Nanobody design against a Pseudomonadota response regulator

Target sequence: MSNRPVVLVVEDDVLVRVVTTEILEENGYAPLVASSADEGLVTLVNRPEVEVVVTDVILPGTLDGLGFVSEIRKRWPHKAVVVTSGRAPEMAAANAPNTVFLQKPFDQKALVAALSQAQTV

Starting nanobody: QVQLQESGGGLVQAGGSLTLSCAVSGLTFSSVAMGWFRQAPGKEREFVAAITRIRGKTYYTDSVKGRFTISRDNAKNTVFLQMNSLKPEDTAVYYCAALQFYSDVDSGEPPNSAYWGQGTQVTVSS

Structure prediction before any mutation:
């Protein structure tokens, strides 16, 4: 039997979201998508099978990506998080267990490695 | 040098049809995901449709579902947007966009990059 790990992708750029989804499907993951942190939180409440969240640091709306990560750590401390950013990572944000930083732009190899790393710490 | 050139825009009556084309050069076309976006006067650019490179899976914004169809022809390095049942609110400048699909960074290829065309005007008269 095989069970595809469920990954929530939180990304407001539609083409980036589509490409990330395609990479995840190719590598045996089951992607869900959200375009904002608020939508992401609703999804996490409704879909407890989500194992990993991939989120941009910069998101539109009242809650940015770092605020979103903080909420995930508070409410679902066991879920893994990959934080993506176009800028150099901030060391404090990357210092939580189950949290991995991934600098944009990234390729398929880098994304898959970040997912694996986030789930093993 | 990467170039995206849209064509096929113009003036059309409400209820009519139009096909946009976007010719892509300077990339391995089979390695890019393609999209169409539009910008109406005084509004922000909005997503219209996208098509993936491998499976050709398509995505549409809600307001165009059932009316617009995105497709690609890898032999011609071209993406299309078939627009049917056009409405005045579809009036906008339409842009094609390419996101170069991720490649192995160790091979010397650049990481993923987004490219945009110059846009083509679609005007739907009532």
């Amino acid at each position: 039997m095989s069970n595809r790990p469920v990954v929530l992708v939180v990304e407001d750029d539609v083409l980036v979201r589509v490409v990330t989804t395609e990479i995840l499907e190719e590598n045996g993951y089951a992607p869900l998508v959200a375009s904002s942190a608020d939508e992401g939180l609703v999804t996490l409440v409704n879909r407890p099978e989500v194992e990993v969240v991939v989120t941009d640091v910069i998101l539109p709306g009242t809650l940015d990506g770092l605020g979103f990560v903080s909420e995930i750590r508070k409410r679902w401390p066991h879920k893994a998080v990959v934080v993506t950013s176009g800028r150099a990572p901030e060391m404090a944000a990357a210092n939580a267990p189950n949290t991995v930083f991934l600098q944009k732009p990234f390729d398929q190899k880098a994304l898959v490695a970040a997912l694996s790393q986030a789930q093993t710490v | 040098q990467v170039q995206l050139q849209e064509s096929g825009g113009g003036l059309v009556q409400a209820g009519g049809s139009l096909t946009l084309s976007c010719a892509v050069s300077g990339l391995t076309f089979s390695s890019v995901a393609m999209g169409w976006f539009r910008q109406a006067p005084g509004k922000e650019r909005e997503f219209v449709a996208a098509i993936t490179r491998i499976r050709g899976k398509t995505y549409y914004t809600d307001s165009v579902k059932g009316r617009f169809t995105i497709s690609r022809d890898n032999a011609k390095n071209t993406v299309f947007l078939q627009m049917n049942s056009l409405k005045p609110e579809d009036t906008a400048v339409y842009y094609c966009a390419a996101l170069q699909f991720y490649s192995d960074v160790d091979s010397g290829e650049p990481p993923n990059s987004a490219y945009w065309g110059q846009g083509t005007q679609v005007t739907v008269s009532s």

The target is a response regulator from Pseudomonadota, possibly a single domain of it. The site has a hydrophobic helical face (V14, L15, V16, V18, V19, I23) bordered by acidic E22, E25 and E26, and a neighbouring loop running from K104 to D107. The starting binder meets the helix with framework F37 and F47, CDR2 residues T52, I54 and Y59, and CDR3 residues L99 and F101. Its Y102, V105 and P111 reach the loop.

All structures and changes in binding described here are computed predictions, and none has been checked by experiment. Residues are numbered sequentially along each chain, not by an antibody scheme. Mutations are always in the binder and are made on the running best, initially the starting design.

Trial 1. L99W/F101R changes two hydrophobic CDR3 residues: L99 rests on target L15, V16 and V19, and F101 on V19 and I23. Predicted affinity is much lower, and the pair is dropped. The variant has no reliable placement on the target. Tryptophan may be too large for the leucine's space, and arginine brings charge to a nonpolar patch, so either could be responsible.

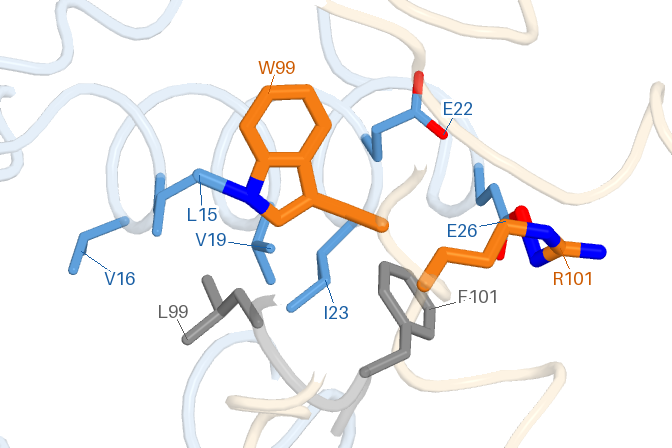
L99W and F101R near target L15, V16, V19 and I23, with old side chains gray, new ones orange and target residues blue. These views use one predicted model apiece and draw its polar contacts as dashes; only those that persist from model to model count as bonds in the text.

Trial 2. Y102G/D106N, in CDR3, replaces a tyrosine lying against target D107 and an aspartate that grazes target K109. Predicted affinity is about the same, so the starting design stays. Neither new residue keeps a stable contact, while binder T52 picks up target V18. The tyrosine ring appears to contribute little.

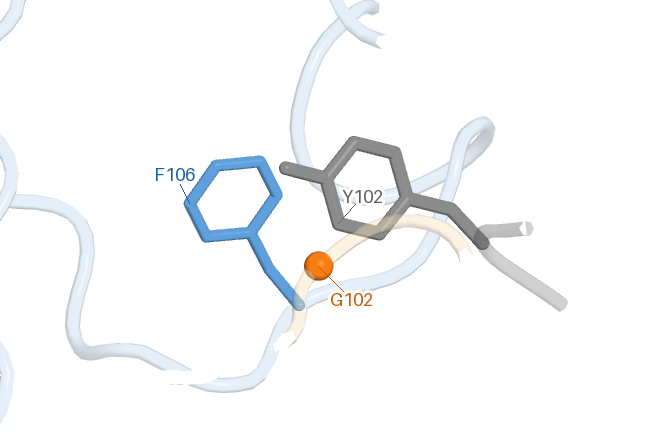
Y102G near target F106, with the old binder laid onto the new pose.

Trial 3. A50S/T52K/I54P alters CDR2. A50 brushes target L15 and V18, T52 sits against E22, and I54 contacts E22 and E26, with a backbone hydrogen bond to E22. The variant has much lower predicted affinity and is discarded. Its position on the target is uncertain. Proline lacks the amide hydrogen that could bond to E22, and lysine may be too long here despite its complementary charge.

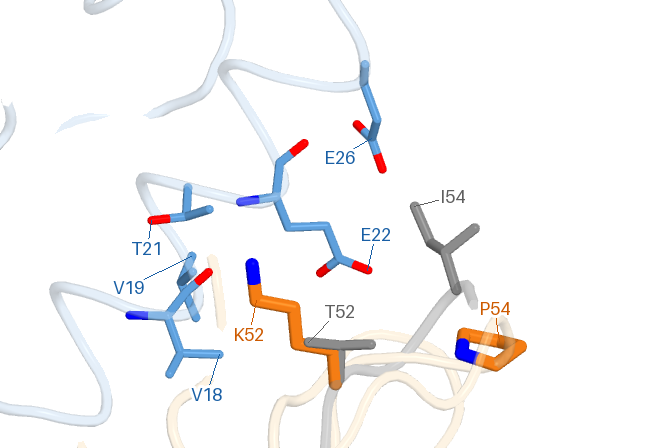
T52K and I54P near target V18, E22 and E26, with the variant laid onto the earlier design's pose.

Trial 4. A97I/L99G/Y102L falls in CDR3, where A97 lightly touches target L15, L99 covers L15, V16 and V19, and Y102 meets D107. Predicted affinity is again much lower, and the running best is unchanged. No dependable complex emerges. Since trial 2 tolerates losing the tyrosine, removal of the leucine from the hydrophobic face is a likelier cause, though crowding by either larger aliphatic residue remains possible.

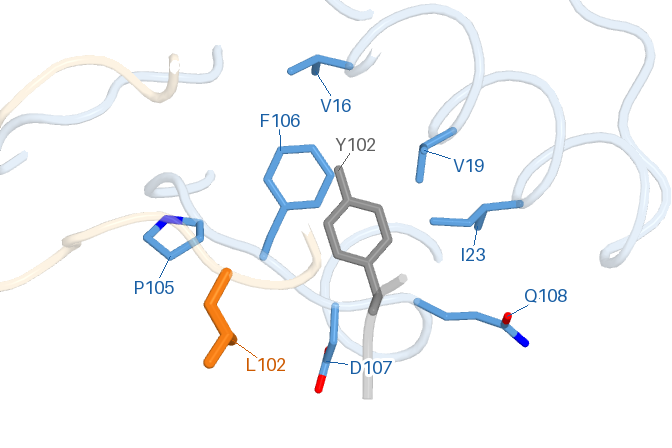
Y102L near target P105, F106 and D107, with the variant laid onto the earlier design's pose.

Trial 5. T52Y/D104R changes the CDR2 threonine against target E22 and a CDR3 aspartate at the fringe of target D107. With this pair, predicted affinity is far lower, and neither is kept. The binder cannot be placed with confidence. Arginine would seem to suit an acidic neighbour, so suspicion falls on the bulky ring at 52, a position also enlarged in trial 3.

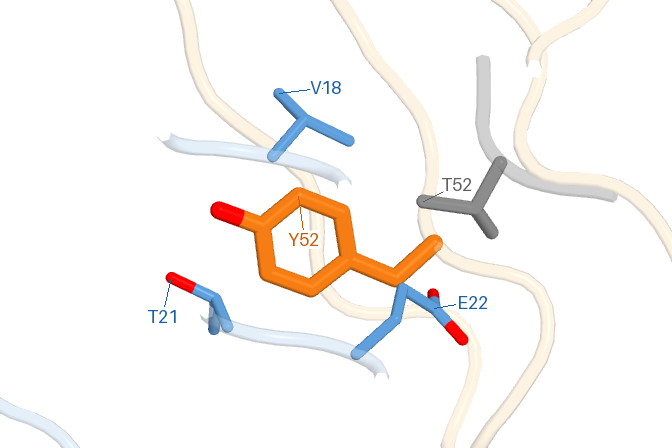
T52Y beside target V18, T21 and E22.

Trial 6. Y59L/F101W replaces CDR2 Y59, which leans on target V18, and CDR3 F101, on target V19 and I23. Predicted affinity hardly changes, and the starting design remains the running best. W101 extends to target V16 and F106, while L59 only skims V14 and V18; binder T52 also gains V18. A gain at 101 may offset a loss at 59, or both may matter little.

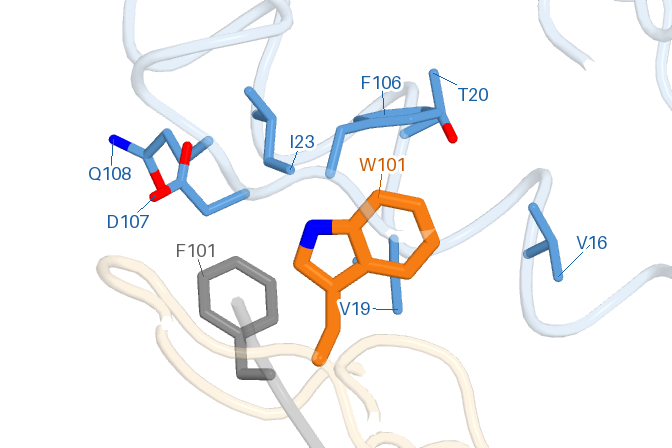
F101W among target V16, V19, I23 and F106.

Trial 7. K57R/F101L/D104S changes CDR2 K57, just within reach of target E25, along with F101 on V19 and I23, and D104 at the edge of D107. The result is no real change in predicted affinity, and nothing is carried forward. R57 forms a salt bridge with target E25, L101 keeps V19 but loses I23, and S104 makes no lasting contact. An exposed salt bridge often adds little, and this one may merely balance the reduced packing.

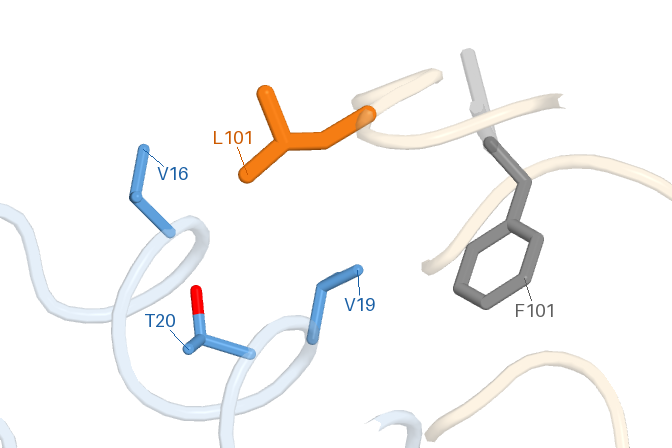
F101L near target V16, V19 and T20, with the old binder laid onto the new pose.

Trial 8. R53V/S103T replaces a CDR2 arginine in marginal contact with target E22 and E26, and a CDR3 serine with no regular partner. Predicted affinity is higher, and this becomes the running best. The V53 backbone hydrogen bonds to target E22, binder R55 settles against E26, and T103 brushes D107. The new contacts suggest that CDR2 seats better on the acidic edge, although the two mutations are not separated.

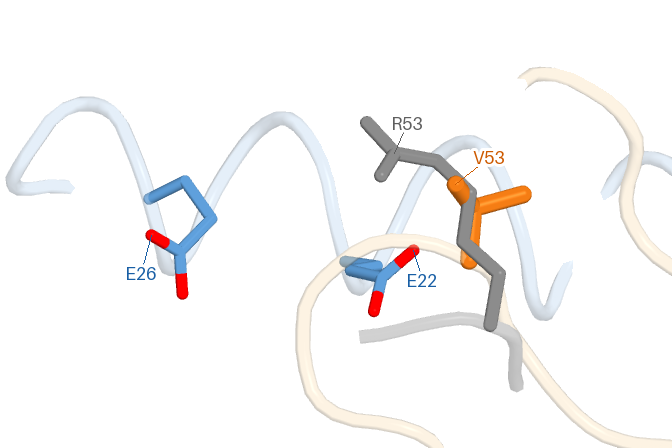
R53V beside target E22 and E26.

Trial 9. A33V/T52G/V53R changes CDR1 A33, which grazes target V19, and two CDR2 residues. T52 now contacts target V18 and E22 and hydrogen bonds to E22, as does the V53 backbone. Predicted affinity is higher still, and all three are carried forward. V33 fits against target L15, V18 and V19. R53 keeps the backbone bond, lies along V19 and E22, and forms salt bridges with E22 and E26. G52 makes only slight contact, binder I54 and R55 lose their backbone bonds to E22, and F101 gains target D107. The same arginine hardly engages in the starting design, so its new neighbours probably give it the room or angle it needs.

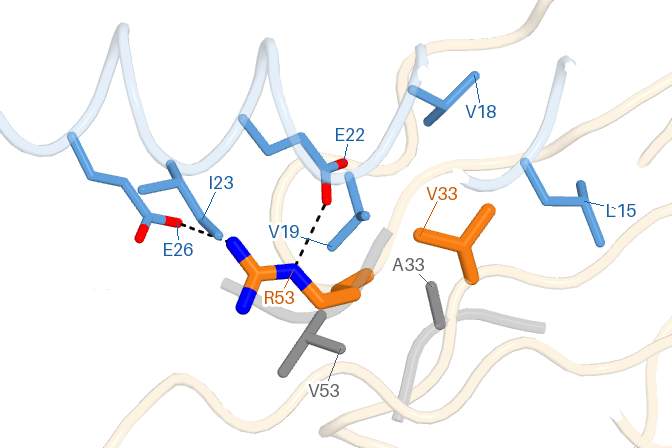
A33V and V53R against target L15, V18, V19, E22 and E26.

Trial 10. V33L/G52Y/R53Y enlarges the valine on target L15, V18 and V19 and the glycine near V18 and E22, and replaces the arginine bridging E22 and E26. The design has lower predicted affinity and is set aside. L33 keeps the valine's partners and Y52 meets E22, but Y53 comes away from the target. The binder moves, bringing its K57 and Y59 to E22 and taking F101 off D107. These new contacts apparently cannot make up for the lost arginine interactions or the added bulk at 52.

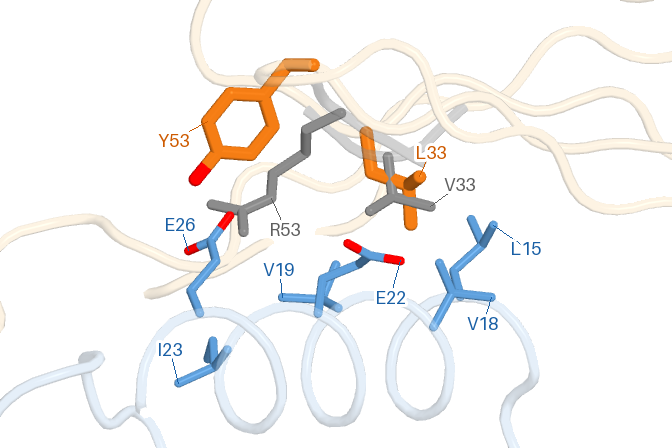
V33L and R53Y near target L15, V18, V19, E22 and E26.

Trial 11. A50F/T103L/V105D changes CDR2 A50, close to target L15 and V18, and two CDR3 residues: T103 skims target Q108 and V105 rests on D107. Predicted affinity is much lower, so the trial 9 design stays. F50 reaches target V14, L15 and V18, but the binder sits differently: V33 trades L15 and V19 for E22, and L99 loses V16. Neither L103 nor D105 holds a contact. The ring probably props the surfaces apart, and target D107 may repel the new aspartate.

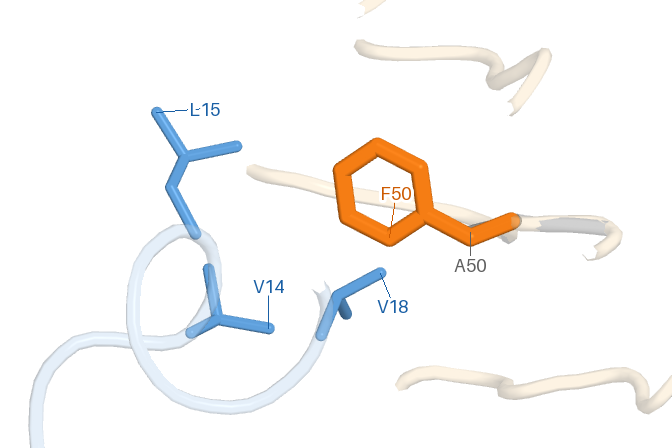
A50F near target V14, L15 and V18, with the old binder laid onto the new pose.

Trial 12. Y102G/P111N replaces two CDR3 residues: Y102, by now only glancing off target F106, D107 and Q108, and P111, which lies on target P105. Predicted affinity is higher, making this the running best. G102 and N111 themselves touch little, but binder T103 gains a hydrogen bond to target D107, and P110 settles on P105 and F106. A more flexible CDR3 may let these neighbours fit the target loop. Y102G brings no gain in trial 2, so the benefit may depend on P111N or the mutations kept since.

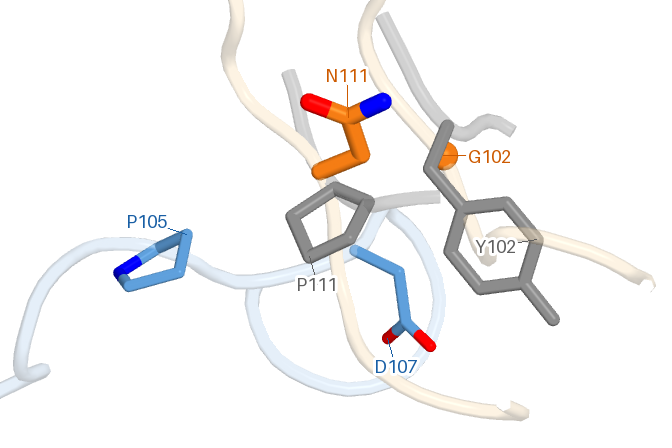
Y102G and P111N near target P105 and D107.

Trial 13. V33Y/Y59W/N112Y enlarges V33 on target L15, V18 and V19, Y59 on V18, and CDR3 N112, which contacts target P105 and hydrogen bonds to the F106 backbone. This time predicted affinity is far lower, and the mutations are dropped. Y33 leaves L15 and hydrogen bonds to E22, W59 adds T21, and Y112 adds V16 but loses the bond to F106. Binder R53 stops lying along V19 and E22, and F37 loses V14. The larger rings seem to displace close-fitting contacts.

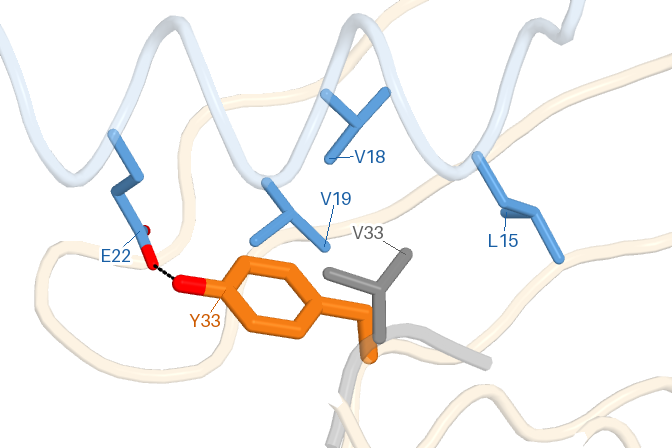
V33Y near target L15, V18, V19 and E22.

Trial 14. V32A/S113E changes a CDR1 and a CDR3 residue, neither in regular contact with the target. Predicted affinity is essentially unchanged, and the trial 12 design stays. The new residues also stay clear, which probably explains the tolerance. Binder F37 loses target V14 and T103 loses its bond to D107, with no evident cost.

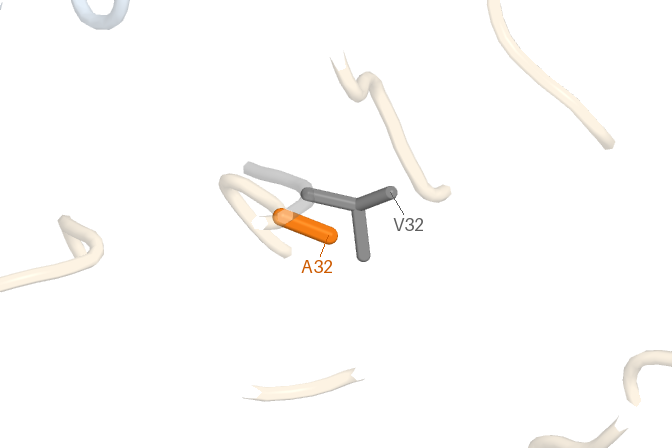
V32A, with no target residue close enough to be drawn.

Trial 15. G35F/R53S/G102P replaces CDR1 G35 near target L15, the R53 bridging E22 and E26, and G102 beside D107. Predicted affinity is lower, and the variant is not kept. F35 contacts target L15 and V18, S53 retains only the backbone bond to E22, and P102 has no stable partner. As the binder repositions, V33 loses L15 and V18, F101 loses I23, and R55 nears the like-charged target R4. Lost salt bridges and crowding at 35 are both plausible causes.

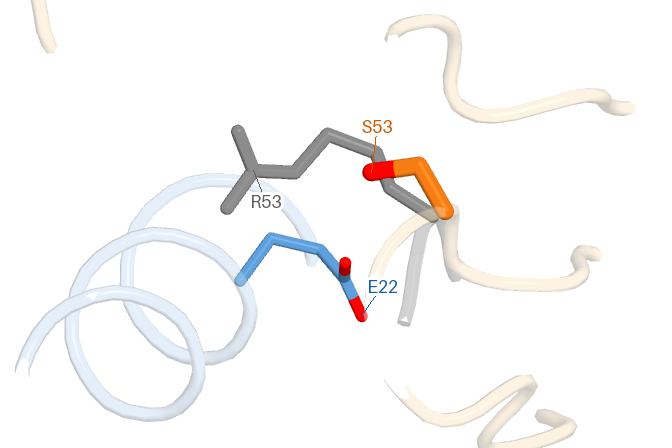
R53S beside target E22, with the old binder laid onto the new pose.

The overall best is the trial 12 design, which differs from the start by A33V/T52G/Y102G/S103T/P111N. Its predicted affinity is much higher than the starting design's, and its modelled interface is moderately confident.

Final nanobody: QVQLQESGGGLVQAGGSLTLSCAVSGLTFSSVVMGWFRQAPGKEREFVAAIGRIRGKTYYTDSVKGRFTISRDNAKNTVFLQMNSLKPEDTAVYYCAALQFGTDVDSGEPNNSAYWGQGTQVTVSS

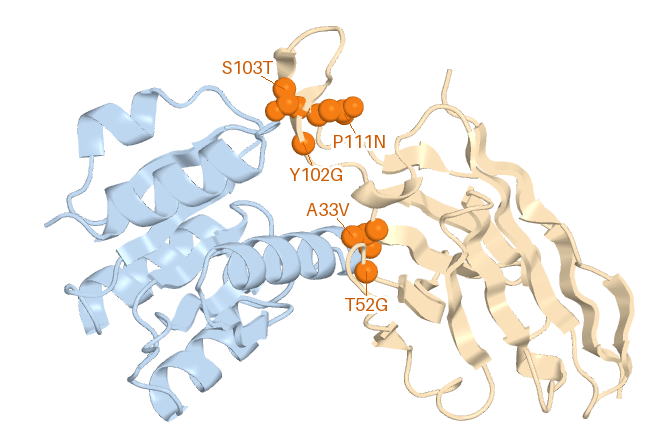
The final complex, with the target pale blue, the binder pale orange and side chains that differ from the start as orange spheres.

On the target's hydrophobic face, the predictions favor closely fitting nonpolar side chains. Binder V33 and L99 cover L15 and V19, supported by F37 and F47 around V14 and Y59 on V18. Position 101 suits a hydrophobic residue, with F retained and W or L tolerated in the combinations tried. At the acidic edge, the favored arrangement is R53 beside a small G52, reaching target E22 and E26, with the backbones of 53 and 54 bonding to E22. At the target's P105 to D107 loop, it is G102 and N111, with T103, P110 and N112 making the contacts.

The predictions argue against aromatic bulk at binder positions 33, 35, 50 and 52, tryptophan or glycine at 99, arginine at 101, proline at 54, aspartate at 105, and loss of the N112 hydrogen bond. Each appears only alongside other mutations, so these cautions are inferences. Added contacts at a mutated residue tend not to raise predicted affinity when they pull its neighbours off the target.